# Side-chain changes in a nanobody against CbiX

The target is the cobalamin biosynthesis protein CbiX from unclassified Acidobacteriota.

Target sequence: MRTSRPATRAALLLIGHGSRVGSANRLLRRLARDLNARFPGRVIEACYLEAARPDIPAGIKTCVRRGASRILFVPYFLYLGGHVGRDLPKAAARARARHPDLQIRIAPHLGADPRLVAIVSHRIRRGLRASRWS

Starting nanobody, numbered sequentially along the chain: QVQLVESGGGLVQPRGSLRLSCAASGFISDNTLMSWYRQAPGKEREMVSTIYSGYNYINYSDSVKGRFTISRDNAKNTVYLHMNSLKPEDTAVYYCNANDLDTNPWGQGTQVTVSS

Modelled complex:
């Protein structure tokens, strides 16, 4: 039976959808930099579900290489639709198969957070003010 | 702190069937990744099947796909592995695991032996 070592702080694996449009991918990497300032000393990596590197397996491998035995998947999605909802637990299960000592949790995606209502409201107010009719 | 106890192993002939049970001592959330692993003598432990109820996700290794079925009974805090069409290659100690960020308990294992 495996015994756990004293808990190390969990690595944070930010997971974006990925795009062939490089500027779209830079938003996630900017978020990772900002989070490094908020969580000093943590392992924080960004990866992409598709269309950009690193992919999720590579992101996990980097977290493990940097000493993580615990990883929090942080989905940077407004909602989980289609195959995305299956791909996240699939990636977790595959990582567990390769690293049986690895502990994983998938954090909630962004979509239900009430702070998003505030963001959308701000965008609505800005957009309505820009209108030249009515 | 949650304890897992496997049961249901035994000696069976080829093409036979067994049902393994993994009983948890306490609540296991739908966001906990529940898995069956197995380890044959002289081999590394390998994943057999995984269930992640919060995502309606089930997976099987290629070697057992179509023959084994994983299921979970939340009311009983129990995960099952229904094994059909058993082969000598399935002989191993079968372990249950519950994985989350803060916990990774393993059961003591239950022996499955398929005569050759």
């Amino acid at each position: 039976m495996r015994t756990s070592r004293p808990a190390t702080r969990a690595a944070l694996l930010l997971i974006g959808h990925g795009s062939r449009v490089g500027s779209a991918n830079r938003l996630l990497r900017r978020l990772a930099r900002d989070l490094n300032a908020r969580f000093p000393g943590r392992v924080i990596e960004a990866c992409y579900l598709e269309a950009a590197r690193p992919d999720i397996p590579a992101g996990i491998k980097t977290c493990v290489r940097r000493g993580a035995s615990r990883i929090l998947f942080v989905p940077y999605f407004l909602y989980l639709g289609g195959h995305v909802g299956r791909d996240l637990p699939k990636a977790a299960a595959r990582a567990r198969a390769r690293h049986p000592d690895l502990q994983i949790r998938i954090a909630p995606h962004l979509g239900a957070d009430p702070r998003l209502v505030a963001i959308v409201s701000h965008r609505i107010r800005r957009g309505l003010r820009a209108s030249r009719w009515s | 702190q949650v304890q897992l106890v496997e049961s249901g192993g035994g000696l069976v002939q080829p093409r036979g069937s067994l049902r393994l049970s993994c009983a948890a001592s306490g609540f296991i959330s739908d966001n906990t990744l529940m898995s069956w692993y197995r380890q044959a003598p002289g081999k590394e432990r390998e994943m057999v099947s995984t269930i992640y109820s919060g995502y309606n996700y089930i997976n099987y290794s290629d070697s057992v796909k179509g023959r084994f079925t994983i299921s979970r009974d939340n009311a009983k805090n129990t995960v099952y592995l229904h094994m059909n069409s058993l082969k000598p290659e399935d002989t191993a100690v079968y372990y249950c695991n519950a994985n989350d960020l803060d916990t990774n308990p393993w059961g003591q294992g239950t022996q499955v032996t398929v005569s050759s």

The structures and binding effects described here, however plausible, are predictions and not measurements.

## 1. Y57F

Modeling suggests that, upon Y57F, the binder gains affinity for the target. Y57, in CDR2, rests against the target's P89 and K90, and phenylalanine keeps both contacts, so the contacts alone do not explain the gain. Dropping the hydroxyl may suit the nonpolar surface offered by a proline ring and a lysine's carbon chain. The Y57F variant becomes the working design.

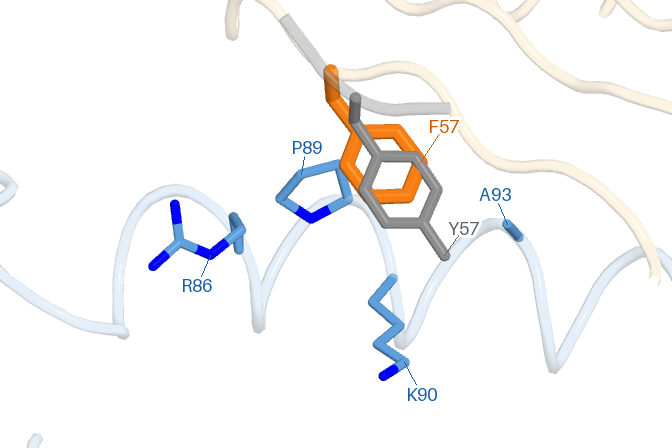
Y57F, with the old side chain in gray, the new one in orange, and target residues R86, P89, K90 and A93 in blue. In every panel, a dashed line is a polar contact in that particular model; a bond that most other predictions lack is treated as absent in the text.

## 2. L101S

The L101S variant shows greatly reduced predicted binding. In the working design, L101 of CDR3 nestles against the target's A10, R70, I71 and R105, while its backbone hydrogen-bonds to R70 and Q103. The variant cannot be placed reliably on the target. Serine is probably too small and polar to replace that packing, and leucine stays.

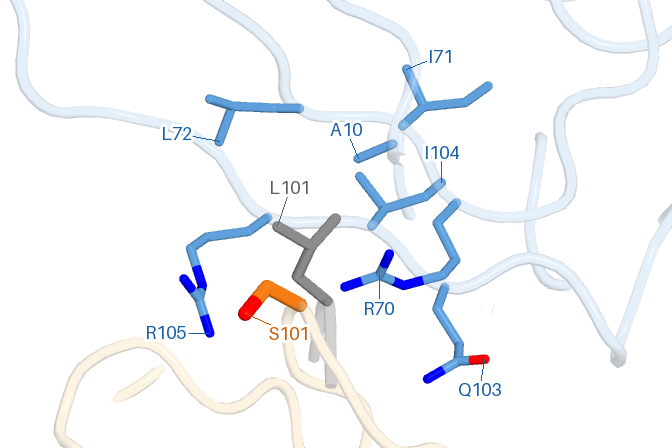
L101S laid onto the working design's pose, near target residues A10, R70, I71 and R105.

## 3. L101M

When L101M is modeled, the complex is strongly destabilized, and no dependable binding geometry emerges. Methionine is hydrophobic and close to leucine in size, but it is unbranched and more flexible. The target patch around A10 and I71 therefore seems to select for shape as well as nonpolar character. The change is dropped.

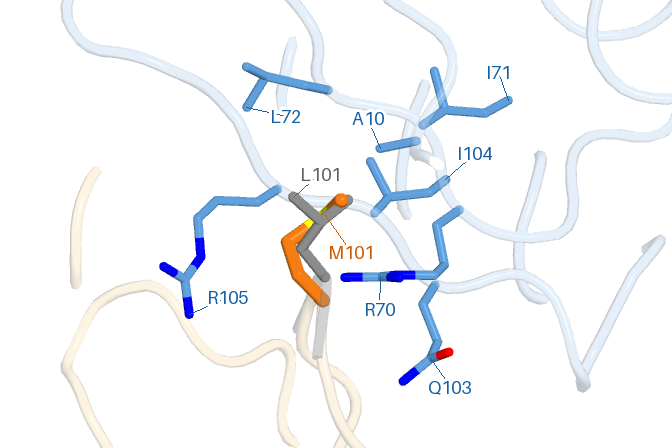
L101M among target residues A10, R70, I71 and R105.

## 4. Y52H

Modeling suggests that Y52H costs the binder much of its affinity. Y52, in CDR2, lies against the target's P89 and I106, whereas histidine only grazes them. Its smaller, more polar ring probably covers these nonpolar side chains poorly. The working design keeps tyrosine.

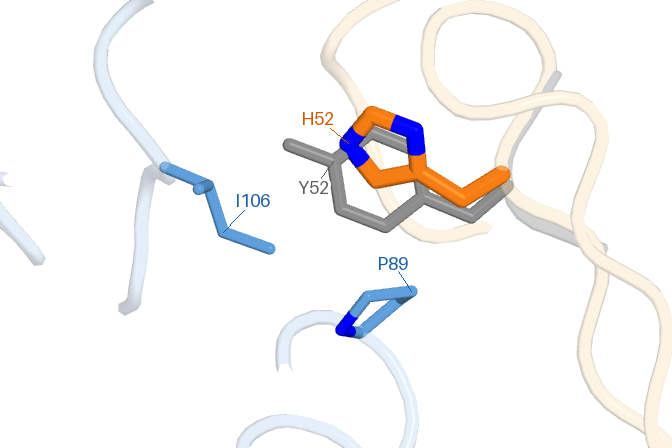
Y52H beside target residues P89 and I106.

## 5. F57V

The F57V variant is predicted to bind far more weakly than the working design. The change removes the CDR2 ring that covers the target's P89 and K90, and the binder's position becomes uncertain. Valine is nonpolar, but may be too short to span this part of the helix. F57 is retained.

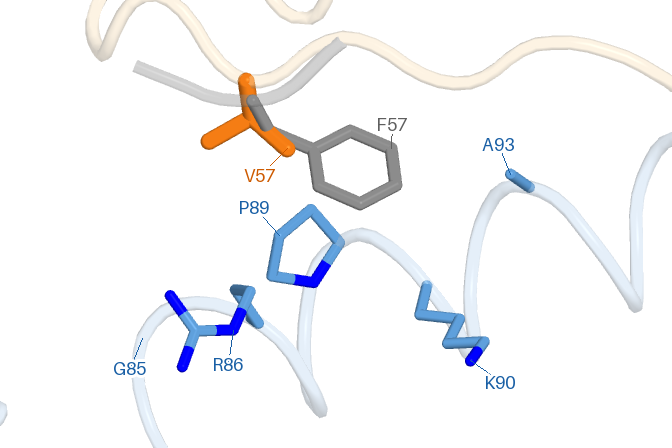
F57V superimposed on the working design's pose, with target residues P89, K90 and A93.

## 6. N99Q

With N99Q, the modeled complex is much less stable. N99, in CDR3, touches the target's R96 and hydrogen-bonds to the backbone of target residues L102 and I104. No trustworthy arrangement is found for the variant. Glutamine offers the same amide one carbon farther out, and since backbone partners have little freedom to move, the extra length probably spoils the bonding geometry. Asparagine stays.

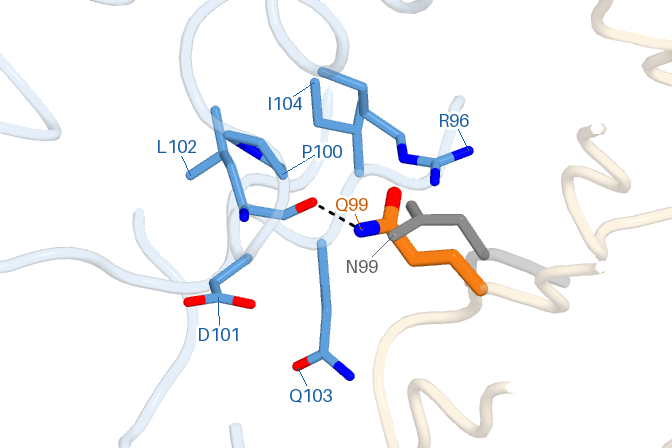
N99Q with target residues R96, L102 and I104.

## 7. F57L

Modeling indicates that, upon F57L, the binder's affinity falls sharply, leaving its placement unresolved. Leucine reaches farther than valine, yet it too fails to substitute for phenylalanine. This suggests that the target's P89 and K90 are best met by a broad, flat ring. The working design is unchanged.

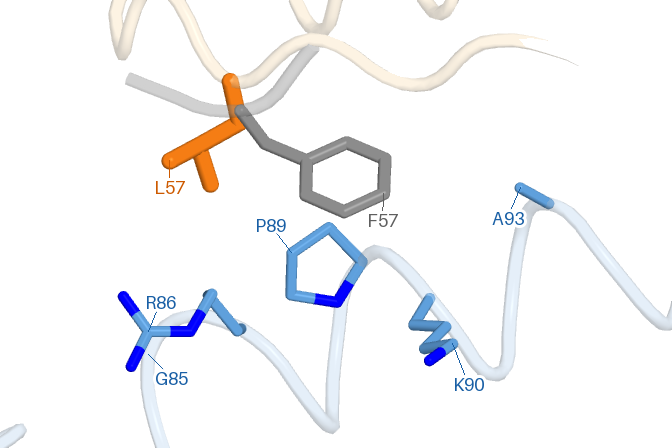
F57L laid onto the working design's pose, beside target residues P89, K90 and A93.

## 8. L101F

The L101F variant shows much poorer computed binding, with no clear way of sitting on the target. A rigid aromatic ring may be too bulky for the space that leucine occupies between the target's A10, R70, I71 and R105. Together with serine and methionine, this points to a need for leucine's particular size and branching. L101 remains.

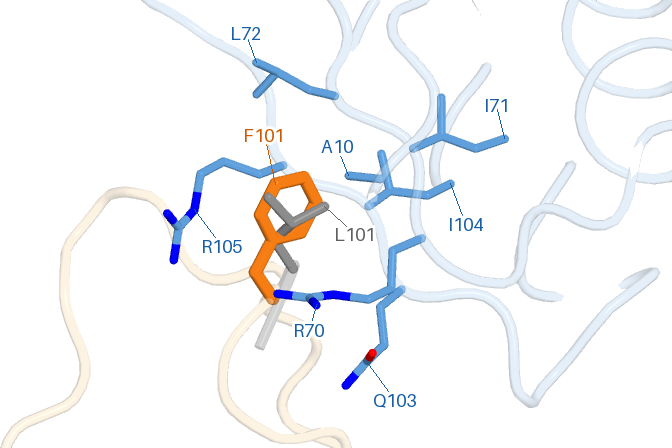
L101F next to target residues A10, R70, I71 and R105.

## 9. F57M

When F57M is modeled, the complex loses a great deal of stability, and the new contacts cannot be assigned with confidence. Methionine should be long enough to reach the target's P89 and K90, but it has no flat face to set against them. Aromatic rings often stack well on proline, which may be why phenylalanine does better. It stays in the working design.

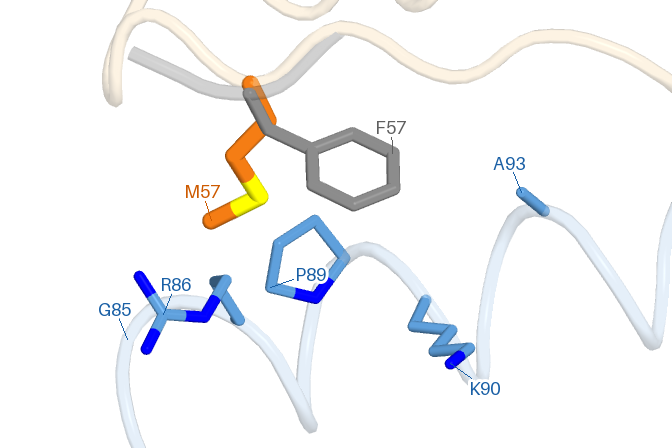
F57M overlaid on the working design's pose, with target residues P89, K90 and A93.

## 10. N104Q

Modeling suggests a large loss of affinity upon N104Q. In the working design, N104 of CDR3 hydrogen-bonds to the target's R96 and to the backbone of its P100, and leans on its Q103. The variant has no well-defined bound position. As at binder position 99, a longer side chain may carry the amide past its partners. The change is discarded.

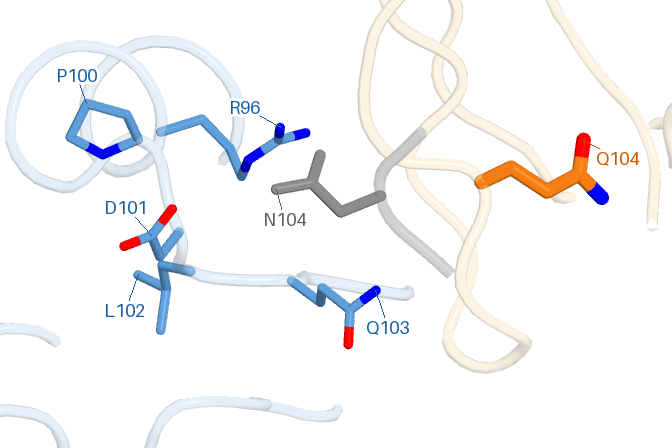
N104Q near target residues R96, P100 and Q103.

## 11. N97I

The N97I variant shows severely reduced binding in the model, which cannot settle on a placement for it. N97, at the start of CDR3, hydrogen-bonds to the target's R96. Isoleucine's side chain cannot make that bond and would presumably put hydrocarbon beside a charged group. N97 is kept.

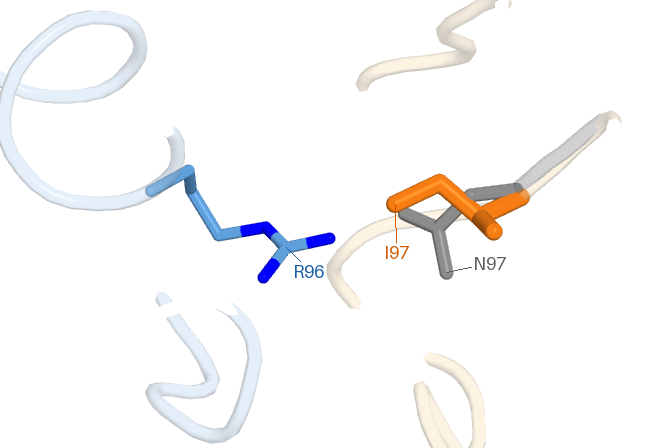
N97I laid onto the working design's pose, beside target residue R96.

## 12. F57D

When F57D is modeled, the complex is heavily destabilized, and its geometry is left in doubt. A negative charge might look attractive near the target's K90, but aspartate is short and costly to strip of water. Like valine, leucine and methionine, it lacks the ring that appears to matter against the target's P89 and K90. Phenylalanine stays.

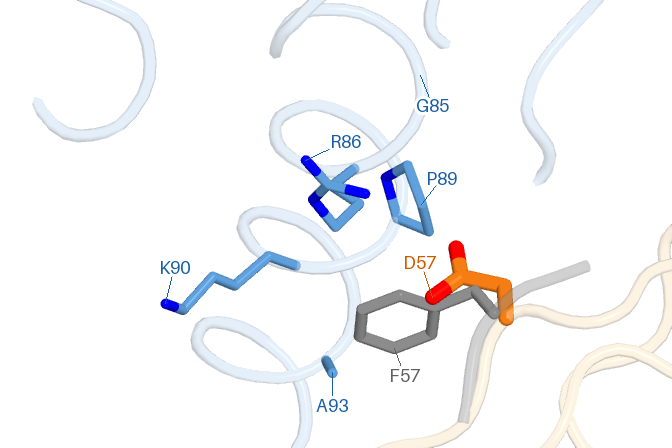
F57D superimposed on the working design's pose, near target residues R86, P89 and K90.

## 13. D102S

Modeling suggests that, upon D102S, the binder loses much of its affinity. D102, in CDR3, forms salt bridges with the target's R70 and R105. The variant yields no reliable complex. Serine is polar but neutral, so the likely cost is the loss of charge pairing with these arginines. The working design keeps aspartate.

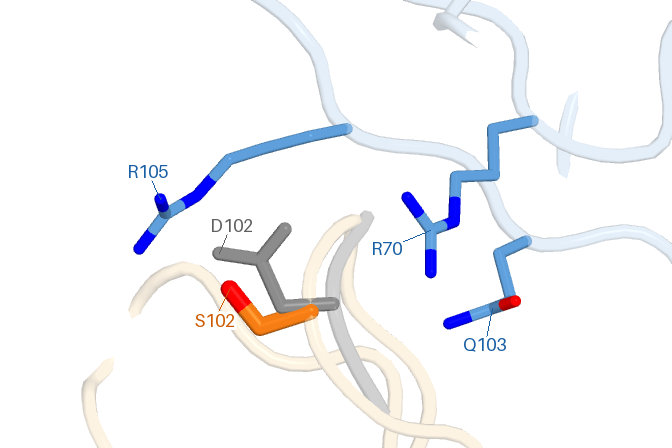
D102S with target residues R70, Q103 and R105.

## 14. D102Y

The D102Y variant is expected to bind far less well, and its orientation on the target is unclear. Tyrosine can in principle stack against arginine or accept a hydrogen bond from it. Here, neither option seems to make up for the salt bridges to the target's R70 and R105. The change is not carried forward.

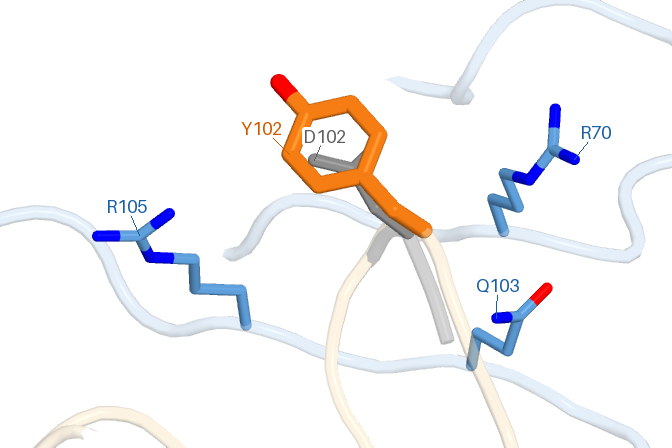
D102Y beside target residues R70, Q103 and R105.

## 15. D102M

With D102M, the computed complex is greatly weakened, again without a credible bound arrangement. Methionine offers no charge to the target's R70 and R105. Small polar, aromatic and flexible nonpolar replacements all fare badly, so the simplest inference is that the negative charge matters. D102 remains.

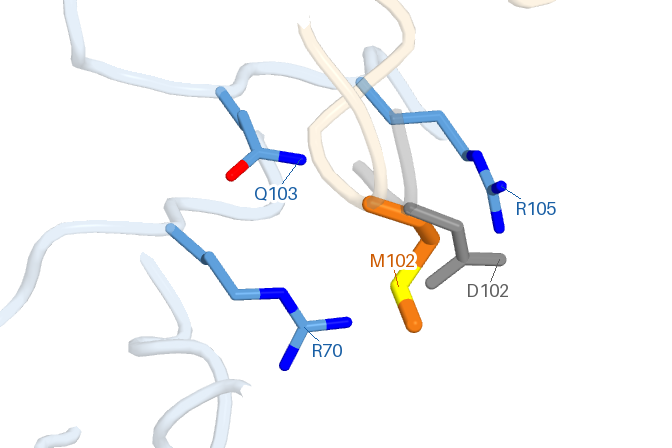
D102M overlaid on the working design's pose, with target residues R70, Q103 and R105.

## 16. N99L

Modeling points to a steep drop in affinity upon N99L, and gives no firm picture of the complex. Leucine resembles asparagine in outline, but its side chain cannot hydrogen-bond to the target backbone at L102 and I104. Read alongside N99Q, this suggests that the position needs both a polar group and a particular reach. Asparagine is retained.

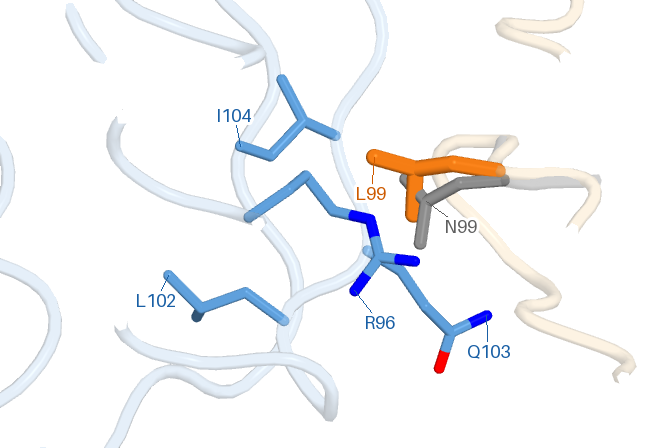
N99L laid onto the working design's pose, near target residues R96, L102 and I104.

## 17. L33W

The L33W variant shows improved predicted binding. In the working design, L33 of CDR1 only brushes the target's A92 and I104. Tryptophan presses against the target's helix at P89, A92, A93 and R96, and hydrogen-bonds to the backbone of its strand residue I104. The large indole probably fills space that leucine leaves open, while also supplying an NH donor.

Contacts shift elsewhere too. The binder's N31 now meets the target's R105, and the target's R96 gains a hydrogen bond with binder S35 and packing from binder M47. Meanwhile, binder Y52 loses contact with target P89, and binder N104 loses its hydrogen bond to target R96. The gain may reflect this whole adjustment. W33 joins F57 in the working design.

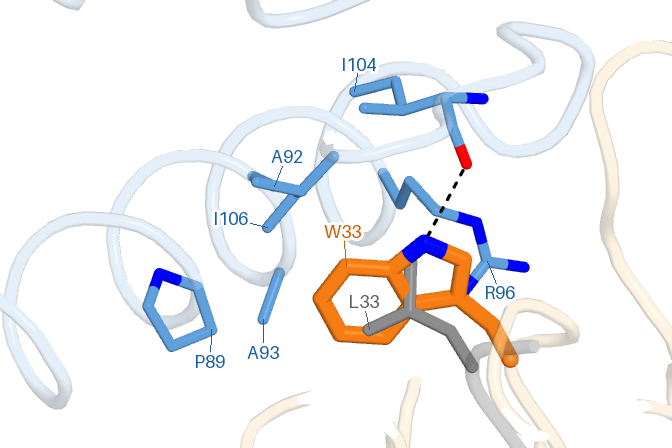
L33W among target residues P89, A92, A93, R96 and I104.

## 18. T50Y

When T50Y is modeled, the complex is severely destabilized. T50, in CDR2, makes only glancing contact with the target's A93 and R96, and the tyrosine variant cannot be positioned with any certainty. Those light contacts do not explain so large a loss, though a bulky ring may crowd the helix or neighboring binder residues. A light contact need not mean there is room to grow. Threonine stays.

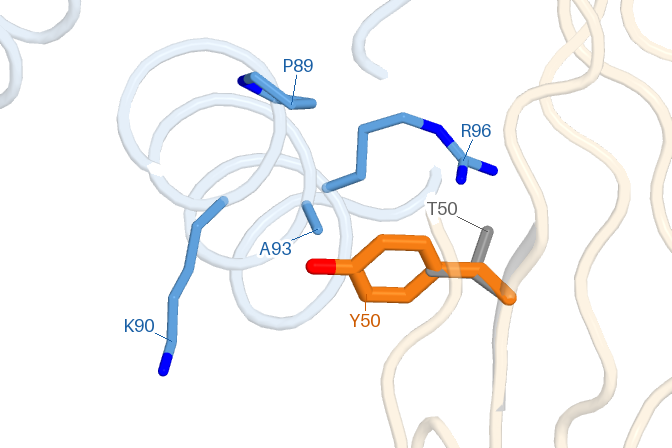
T50Y superimposed on the working design's pose, with target residues P89, K90, A93 and R96.

## The final design

The best design overall carries Y57F and L33W. It is predicted to bind far better than the starting nanobody, and its interface is modeled with confidence.

Final sequence: QVQLVESGGGLVQPRGSLRLSCAASGFISDNTWMSWYRQAPGKEREMVSTIYSGYNFINYSDSVKGRFTISRDNAKNTVYLHMNSLKPEDTAVYYCNANDLDTNPWGQGTQVTVSS

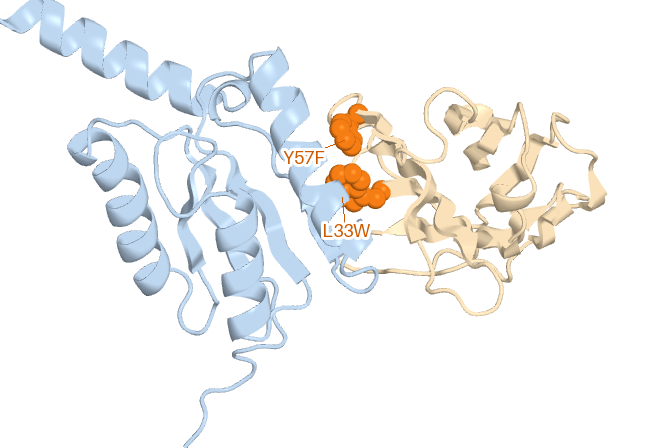
The whole final complex, with the target in pale blue, the binder in pale orange, and the side chains from L33W and Y57F as orange spheres.

## What CbiX wants from a binder

Along the target's helix around P89 and A93, and the adjoining strand at I104 and I106, the predictions favor aromatic side chains. On the binder, that means tryptophan at 33 to bridge helix and strand, phenylalanine at 57 to cover the helix, and tyrosine at 52 against target I106. Binder Y55 also packs here, though no change tests it.

In CDR3, the predictions favor close matching of shape and charge. Binder position 101 prefers leucine against the target's A10, R70, I71 and R105. Position 102 prefers aspartate to pair with those arginines, and the binder's untested D100 also pairs with target R105. Asparagines suit binder positions 97, 99 and 104, the first bonding to target R96 and the others to the target's backbone.

The predictions argue against nonaromatic residues at binder position 57, histidine at 52, a bulky ring at 50, reshaping 101 or neutralizing 102. They likewise disfavor longer amides at 99 and 104, and nonpolar replacements at 97 and 99.